Substitutions in a minibinder against a Streptomyces Asp23/Gls24 protein

The target was an Asp23/Gls24 family envelope stress response protein from Streptomyces.

Target sequence: MNTRPGSPDDGASPPAPAVGLPPPAERGATVIPDRVVARIAARAARTAQSRRAALPPDRDGPTAPHASAAVRTGSVRLHLTMDLPYPTDIPQVCERIQRDVAERVAQLTGLRVGEVLLTVRRLVTAADASRGRVR

Starting binder: GEEERAARRKALIELFRKDLERYRKLAKENPGKREIYKSNGRSVFDYARKRLLPDQAAELKAETDAFLAE

Structure prediction before any mutation:
């Protein structure tokens, strides 16, 4: 059975210092849980998608991106899953979204973003691009 | 009309091939991400096949499978 426990503690609140302990480093350590970084990444992905690859209005339900994060000492690896409009230049759009998300996550968390993986979940017809135009 | 639909299918095939070739190139340049590029190539094929004639879809399936085998 595989367990991926997320720390339930949002923002460590250190207790009063114990007598005789090394005071500076242990109390100053910042821990950003994977799920917090993932939420930041998902929001950044939503913003990047709306700027780079806006989806047409769709009655089939929400198309919000999903994100997961693997935080390590001072760095993070991100994996995004999202729908994209098509026809478009999918590899190019993905690269632009990955760059936007990496920049935003680094700005907000202070972590170095090592990789941003992006899996295209589903392609949605770009109705305004595919409609016939009468001039 | 049928001529406009045929032109749209042809354009879709051309875009698919451009995207697949880009993913093949990315996979060579970034071997550690190869499975992601293959997965995304499959997603582009899944979209295209539903909007093409059976013979066209079969041709693109062969091209996609060749990439996935690399």
């Amino acid at each position: 059975m595989n367990t991926r426990p997320g720390s339930p503690d949002d923002g460590a609140s250190p207790p009063a210092p114990a007598v005789g302990l090394p005071p500076p480093a242990e109390r100053g350590a910042t821990v950003i849980p994977d799920r917090v970084v993932a939420r930041i990444a998902a929001r950044a992905a939503r913003t990047a998608q709306s700027r780079r690859a806006a989806l047409p209005p769709d009655r089939d339900g929400p198309t919000a991106p999903h994100a997961s994060a693997a935080v390590r000492t001072g760095s993070v690896r991100l994996h995004l899953t999202m729908d994209l409009p098509y026809p478009t230049d999918i590899p190019q759009v993905c690269e632009r979204i990955q760059r936007d998300v990496a920049e935003r996550v680094a700005q907000l968390t202070g972590l170095r973003v090592g990789e941003v993986l992006l899996t295209v979940r589903r392609l949605v017809t770009a109705a305004d691009a595919s409609r016939g135009r009468v001039r | 009309g049928e001529e406009e639909r045929a032109a749209r299918r042809k354009a879709l095939i051309e875009l698919f091939r451009k995207d697949l070739e880009r993913y093949r190139k990315l996979a060579k340049e970034n071997p550690g991400k190869r499975e992601i590029y293959k997965s995304n190539g499959r997603s582009v094929f899944d979209y295209a096949r539903k909007r093409l004639l059976p013979d066209q879809a079969a041709e693109l399936k062969a091209e996609t499978d060749a990439f996935l085998a690399e």

Every structure and every effect on binding described here was predicted by computation, not measured.

1. The first mutant, V44W, was predicted to impair binding severely. Val44, on the binder's second helix, had packed against the target's Tyr86 and Leu123. With tryptophan no reliable pose emerged, perhaps because the large ring did not fit.

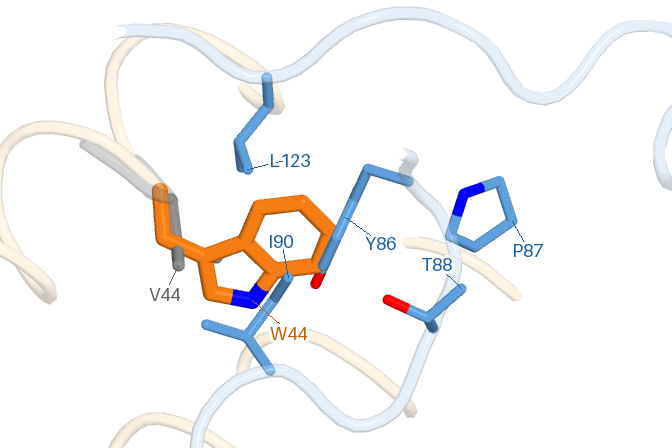
V44W laid onto the earlier pose near target Tyr86, Ile90 and Leu123, with the old side chain gray, the new one orange and target residues blue. The close-ups each come from a single predicted structure, whose polar contacts are dashed; only those that persist from model to model count as bonds in the text.

2. Together, D19E and R51N were predicted to impair binding greatly. Asp19, on the binder's first helix, had hydrogen-bonded to target Tyr86, and Arg51, on the second, to target Thr125. Changing their reach may have broken these bonds, but the mutant's placement was uncertain.

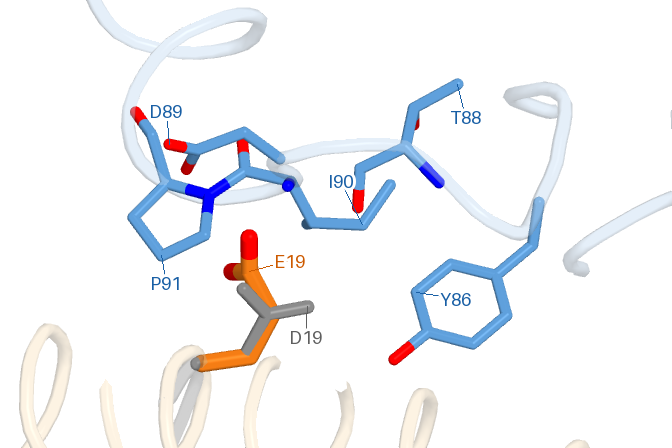
D19E laid onto the earlier pose, with target Tyr86, Asp89 and Pro91.

3. Pairing I36R with V44A was also predicted to impair binding sharply. On the second helix, Ile36 had rested on target Leu117, and Val44 on target Tyr86 and Leu123. No dependable pose remained; either the added charge or the lost nonpolar bulk could have been responsible.

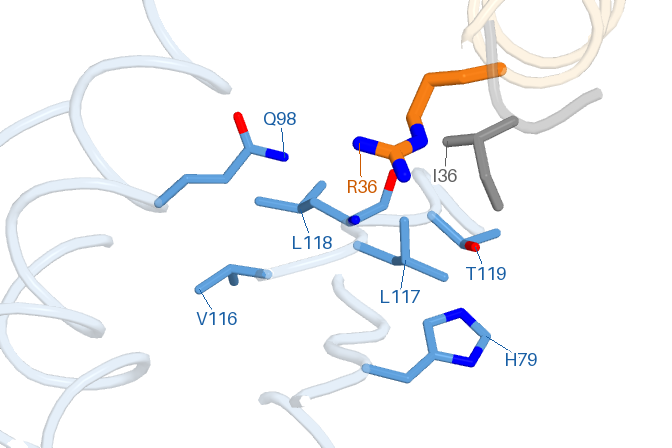
I36R with target His79, Leu117 and Thr119.

4. L26N was predicted to impair binding heavily. Leu26, on the first helix, had only grazed the target's Pro91 and Glu95, so its contacts hardly explained why the mutant lacked a credible pose. Asparagine may have destabilized the binder's helix.

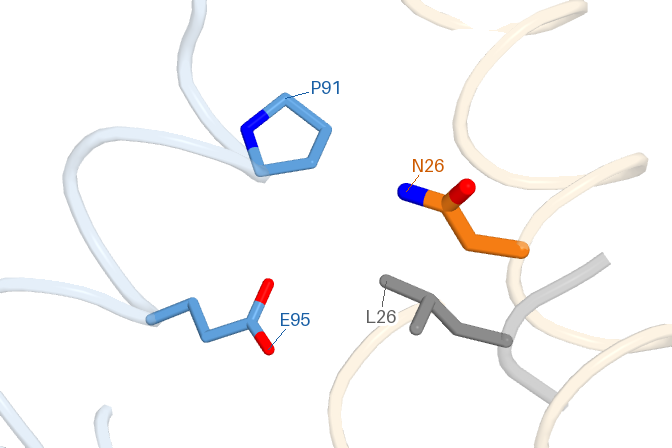
L26N with target Pro91 and Glu95.

5. Y47F was predicted to impair binding. Tyr47, on the second helix, had hydrogen-bonded to target Thr125 and the backbone of target Tyr86. Phenylalanine still packed on the target's Tyr86 and Leu123 but made neither bond, suggesting that the hydroxyl mattered.

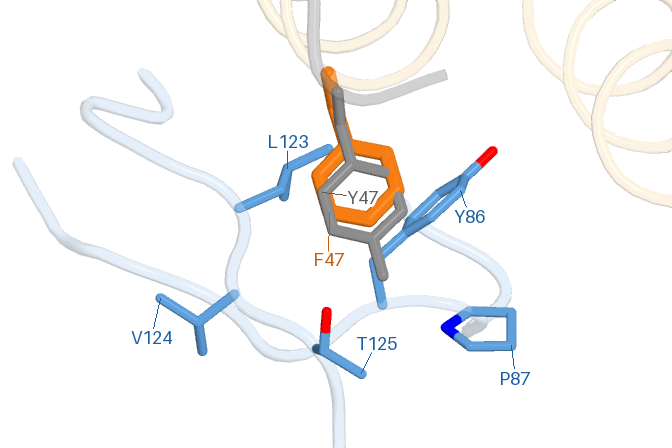
Y47F with target Tyr86, Leu123 and Thr125.

6. L26M was predicted to improve binding, and this mutant became the working design. Where leucine had brushed target Pro91, the longer, flexible methionine packed against it, which may explain the gain. Elsewhere, binder Ser43 picked up target Leu123, while binder Asn40 lost its contacts with target Leu118 and Val120.

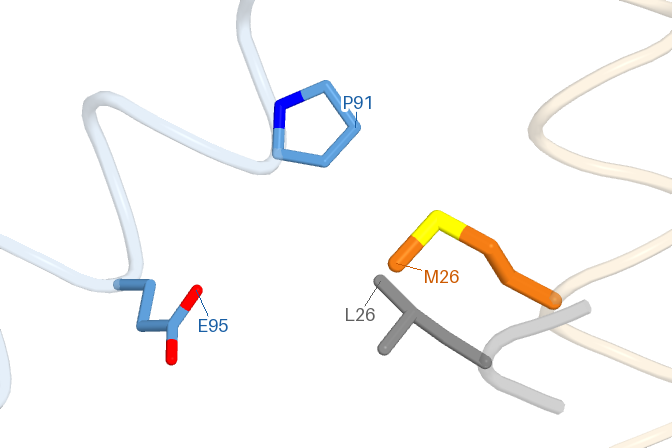
L26M with target Pro91 and Glu95.

7. R22Q and S43L in combination were predicted to improve binding, and both joined the working design. Gln22, on the first helix, kept arginine's packing on target Pro91 but lost its salt bridge to target Asp89, a partner that binder Lys18 took up. On the second helix, Leu43 traded serine's hydrogen bond to the target's Val120 backbone for packing along Val120, Arg122 and Leu123. Broader nonpolar cover plausibly helped, but neither substitution was tried alone. The pose also shifted, costing the hydrogen bonds from binder Asp19 to target Tyr86 and from binder Tyr47 to target Thr125.

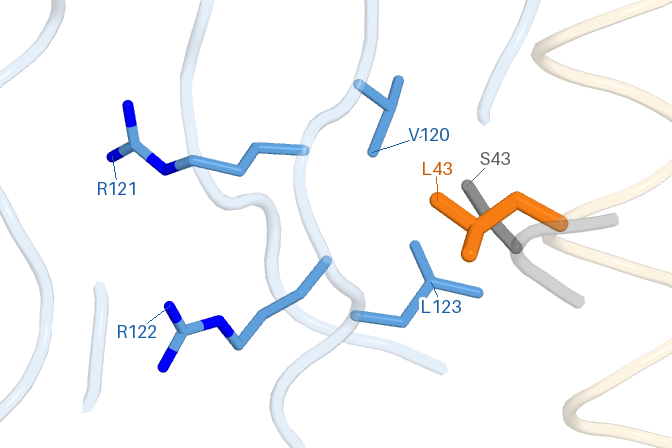
S43L with target Val120, Arg122 and Leu123.

8. D19N was predicted to impair binding drastically. Binder Asp19 had packed on target Pro91, close to the like charge of target Asp89. Neutralizing it might have relieved repulsion, yet no trustworthy pose emerged, a result the contacts did not explain.

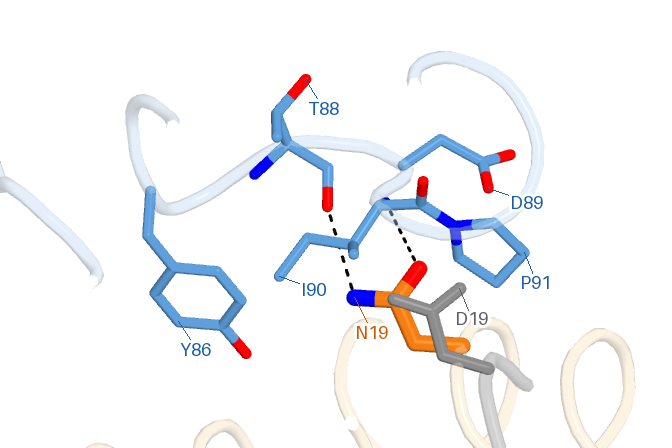
D19N with target Tyr86, Asp89 and Pro91.

9. Y23V was predicted to impair binding. Tyr23, on the first helix, had lain against target Pro91, whereas valine, probably too short, made no lasting contact. The pose shifted, and although binder Asp19 regained its bond to target Tyr86, binder Leu12 lost its packing there.

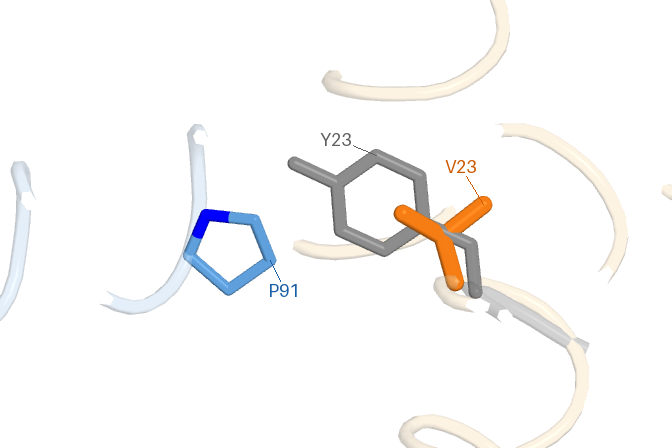
Y23V with target Pro91, the old binder laid onto the new pose.

10. The mutant carrying L15H and Y47S was predicted to impair binding greatly. His15, on the first helix, retained leucine's packing on target Tyr86, Pro87 and Thr88 and added a bond to the Thr88 backbone. Ser47 touched only target Leu123, giving up Tyr86 and Thr125. The missing ring was the likelier cause, though histidine could have contributed.

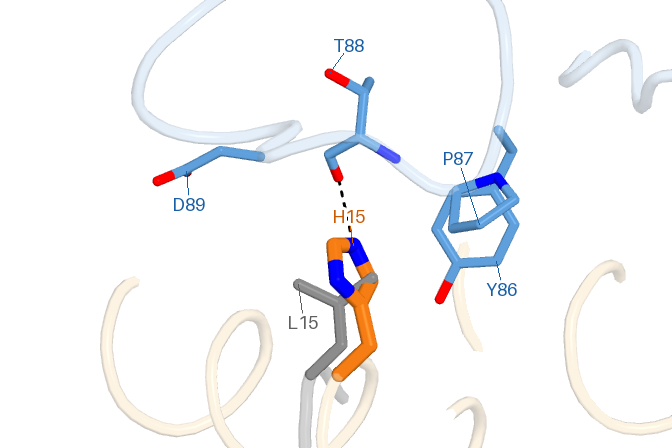
L15H with target Tyr86, Pro87 and Thr88.

11. I36Q was predicted to leave binding essentially unchanged and was not kept. Binder Ile36 had by now only skimmed the target. Glutamine packed on target Leu117 and hydrogen-bonded to target Thr119, but such bonds may merely replace ones made with water.

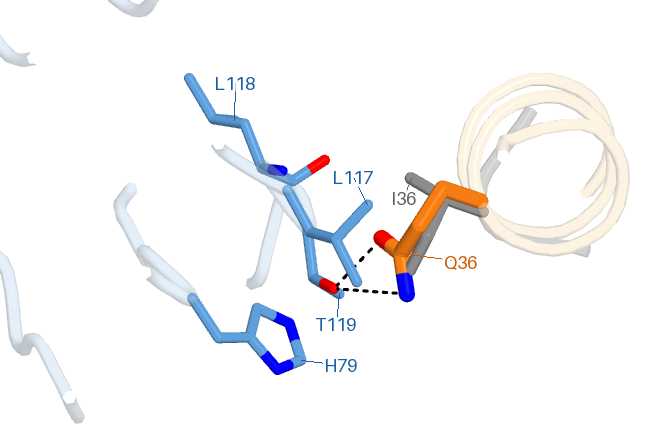
I36Q with target Leu117, Leu118 and Thr119.

12. K33E with V44R was predicted to impair binding severely. Lys33, in a binder loop, had contacted the target from Glu115 to Leu117; in a different pose, glutamate formed salt bridges with target Arg72 and Arg77. Arg44 left valine's place against target Tyr86 and Ile90 for Thr119 and the Val120 backbone. That nonpolar site may have rejected a charge, though the two effects were inseparable.

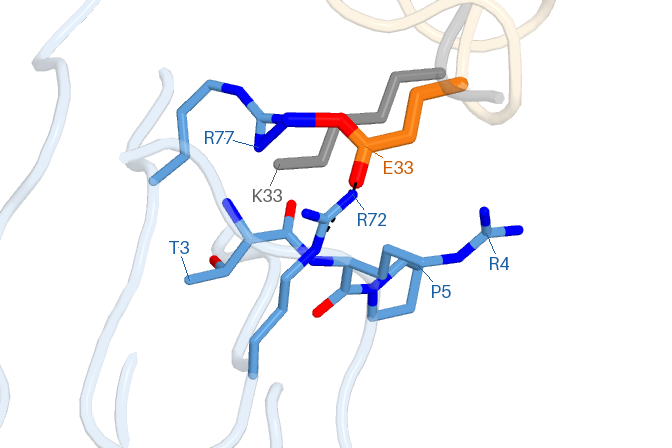
K33E with target Arg72 and Arg77, the old binder laid onto the new pose.

13. Combined, L15M and L43F were predicted to impair binding sharply. Binder Leu15 had covered target Tyr86 through Thr88, and binder Leu43 the target's Val120, Arg122 and Leu123. Both replacements were hydrophobic, yet the pose became unreliable, hinting that shape mattered at one or both sites.

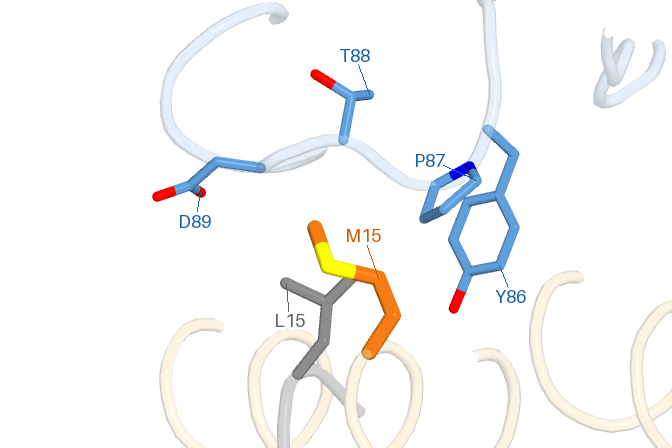
L15M with target Tyr86, Pro87 and Thr88.

14. N40S with L43F was likewise predicted to impair binding heavily. In the working design, Asn40, on the second helix, bonded to the backbone of target Leu118 and Val120, which serine might not reach. The mutant had no convincing pose. Phe43, shared with the previous mutant, was suspect but never tested alone.

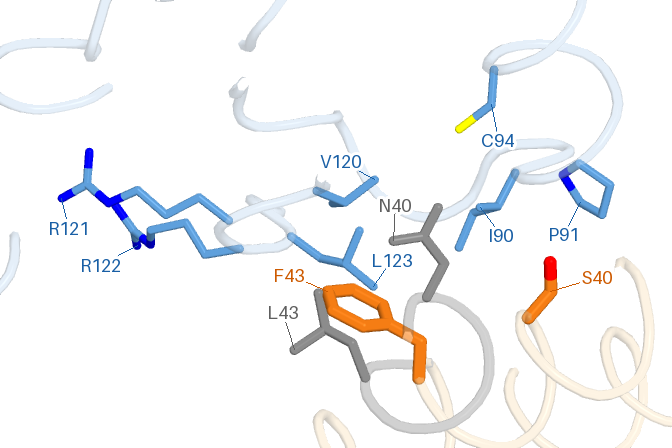
L43F and N40S with target Ile90, Val120, Arg122 and Leu123.

15. V44W, now made in the working design, was again predicted to impair binding greatly. This time tryptophan kept valine's contacts with target Tyr86 and Ile90 and added Pro91. The contacts did not explain the loss, though the ring may have crowded the interface.

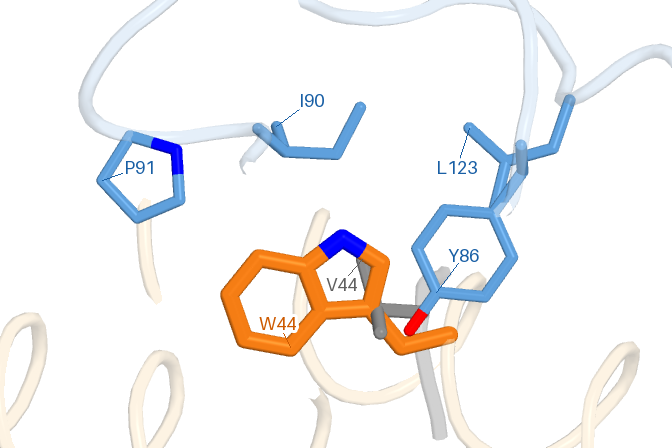
V44W with target Tyr86, Ile90, Pro91 and Leu123.

16. L12F and M26T together were predicted to impair binding drastically. On the first helix, Leu12 had packed on target Tyr86, while Met26 by now scarcely reached target Pro91. No reliable pose remained to show whether phenylalanine's bulk or threonine's weaker liking for helices was responsible.

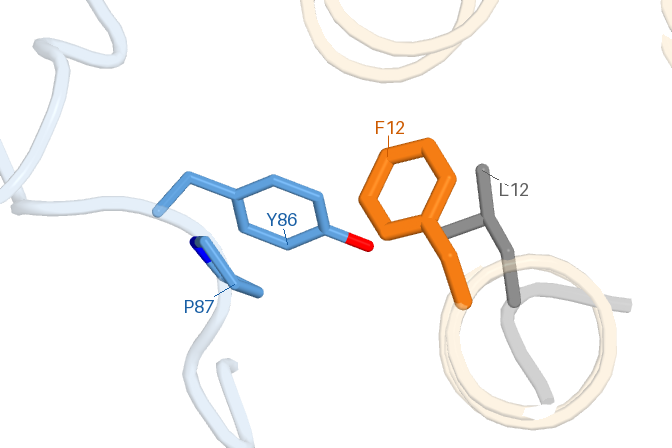
L12F with target Tyr86 and Pro87.

17. N40W was predicted to improve binding and entered the working design. Binder Asn40 had bonded to the target's Leu118 and Val120 backbone; tryptophan instead packed on the target's helical Ile90, Pro91 and Cys94, a nonpolar surface that probably suited its broad ring. The pose shifted, bringing binder Arg8 to target Gly132 and Val134, while binder Leu12 left target Tyr86 and binder Lys18 lost its salt bridge.

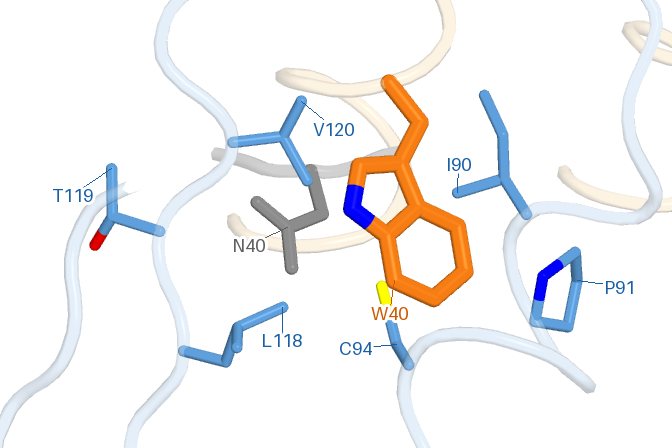
N40W with target Ile90, Pro91, Cys94, Leu118 and Val120.

18. L12E was predicted to have little effect on binding and was not adopted. Binder Leu12 now only brushed target Tyr86, and glutamate made no stable contact. Binder Arg8 let go of target Gly132, and binder Arg9 of target Val134, suggesting that these contacts contributed little.

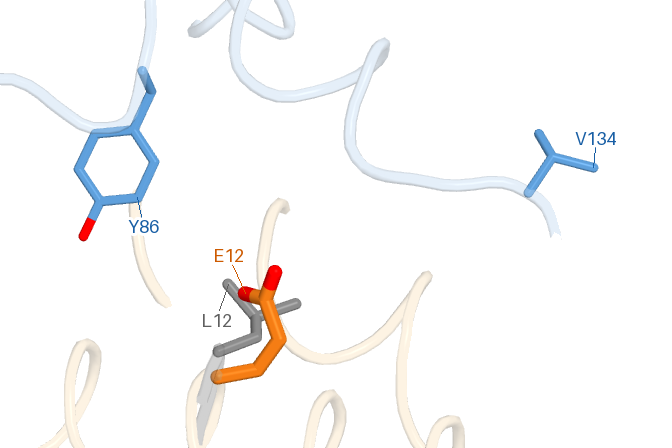
L12E with target Tyr86 and Val134.

The best design overall was mutant 17, carrying R22Q, L26M, N40W and S43L. It had a confidently modelled interface and was predicted to bind far better than the starting binder.

Final binder: GEEERAARRKALIELFRKDLEQYRKMAKENPGKREIYKSWGRLVFDYARKRLLPDQAAELKAETDAFLAE

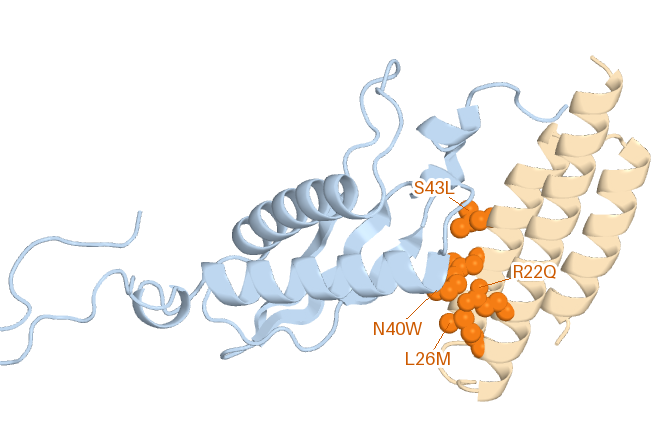
The final complex, with the target pale blue, the binder pale orange and the side chains that differ from the start as orange spheres.

The predictions favored nonpolar cover over two parts of the target. At its helix, binder Trp40 lay on Ile90, Pro91 and Cys94, with the ring of Tyr23 and the flexible Met26 also on Pro91. Along its strands, binder Leu43 covered Val120, Arg122 and Leu123, while a compact Val44 sat against Tyr86 and Leu123. Binder Leu15 added packing on target Tyr86 and Pro87.

Polar groups were favored at particular spots. Position 47 was better as tyrosine, whose ring packed on the target's strands and whose hydroxyl, like binder Arg51, bonded to target Thr125 in the final model. Position 19 did best as aspartate, bonding to target Tyr86 despite the nearby target Asp89.

The predictions disfavored tryptophan at binder position 44, valine at 23, asparagine at 19 or 26, and phenylalanine at 47. Alanine or arginine at 44 and phenylalanine at 43 also warranted caution, though they appeared only in pairs. Peripheral positions 12 and 36 tolerated glutamate and glutamine, respectively, without predicted gain. Bulk was favored where the target seemed to offer room, as at position 40, and not one helical turn away at 44.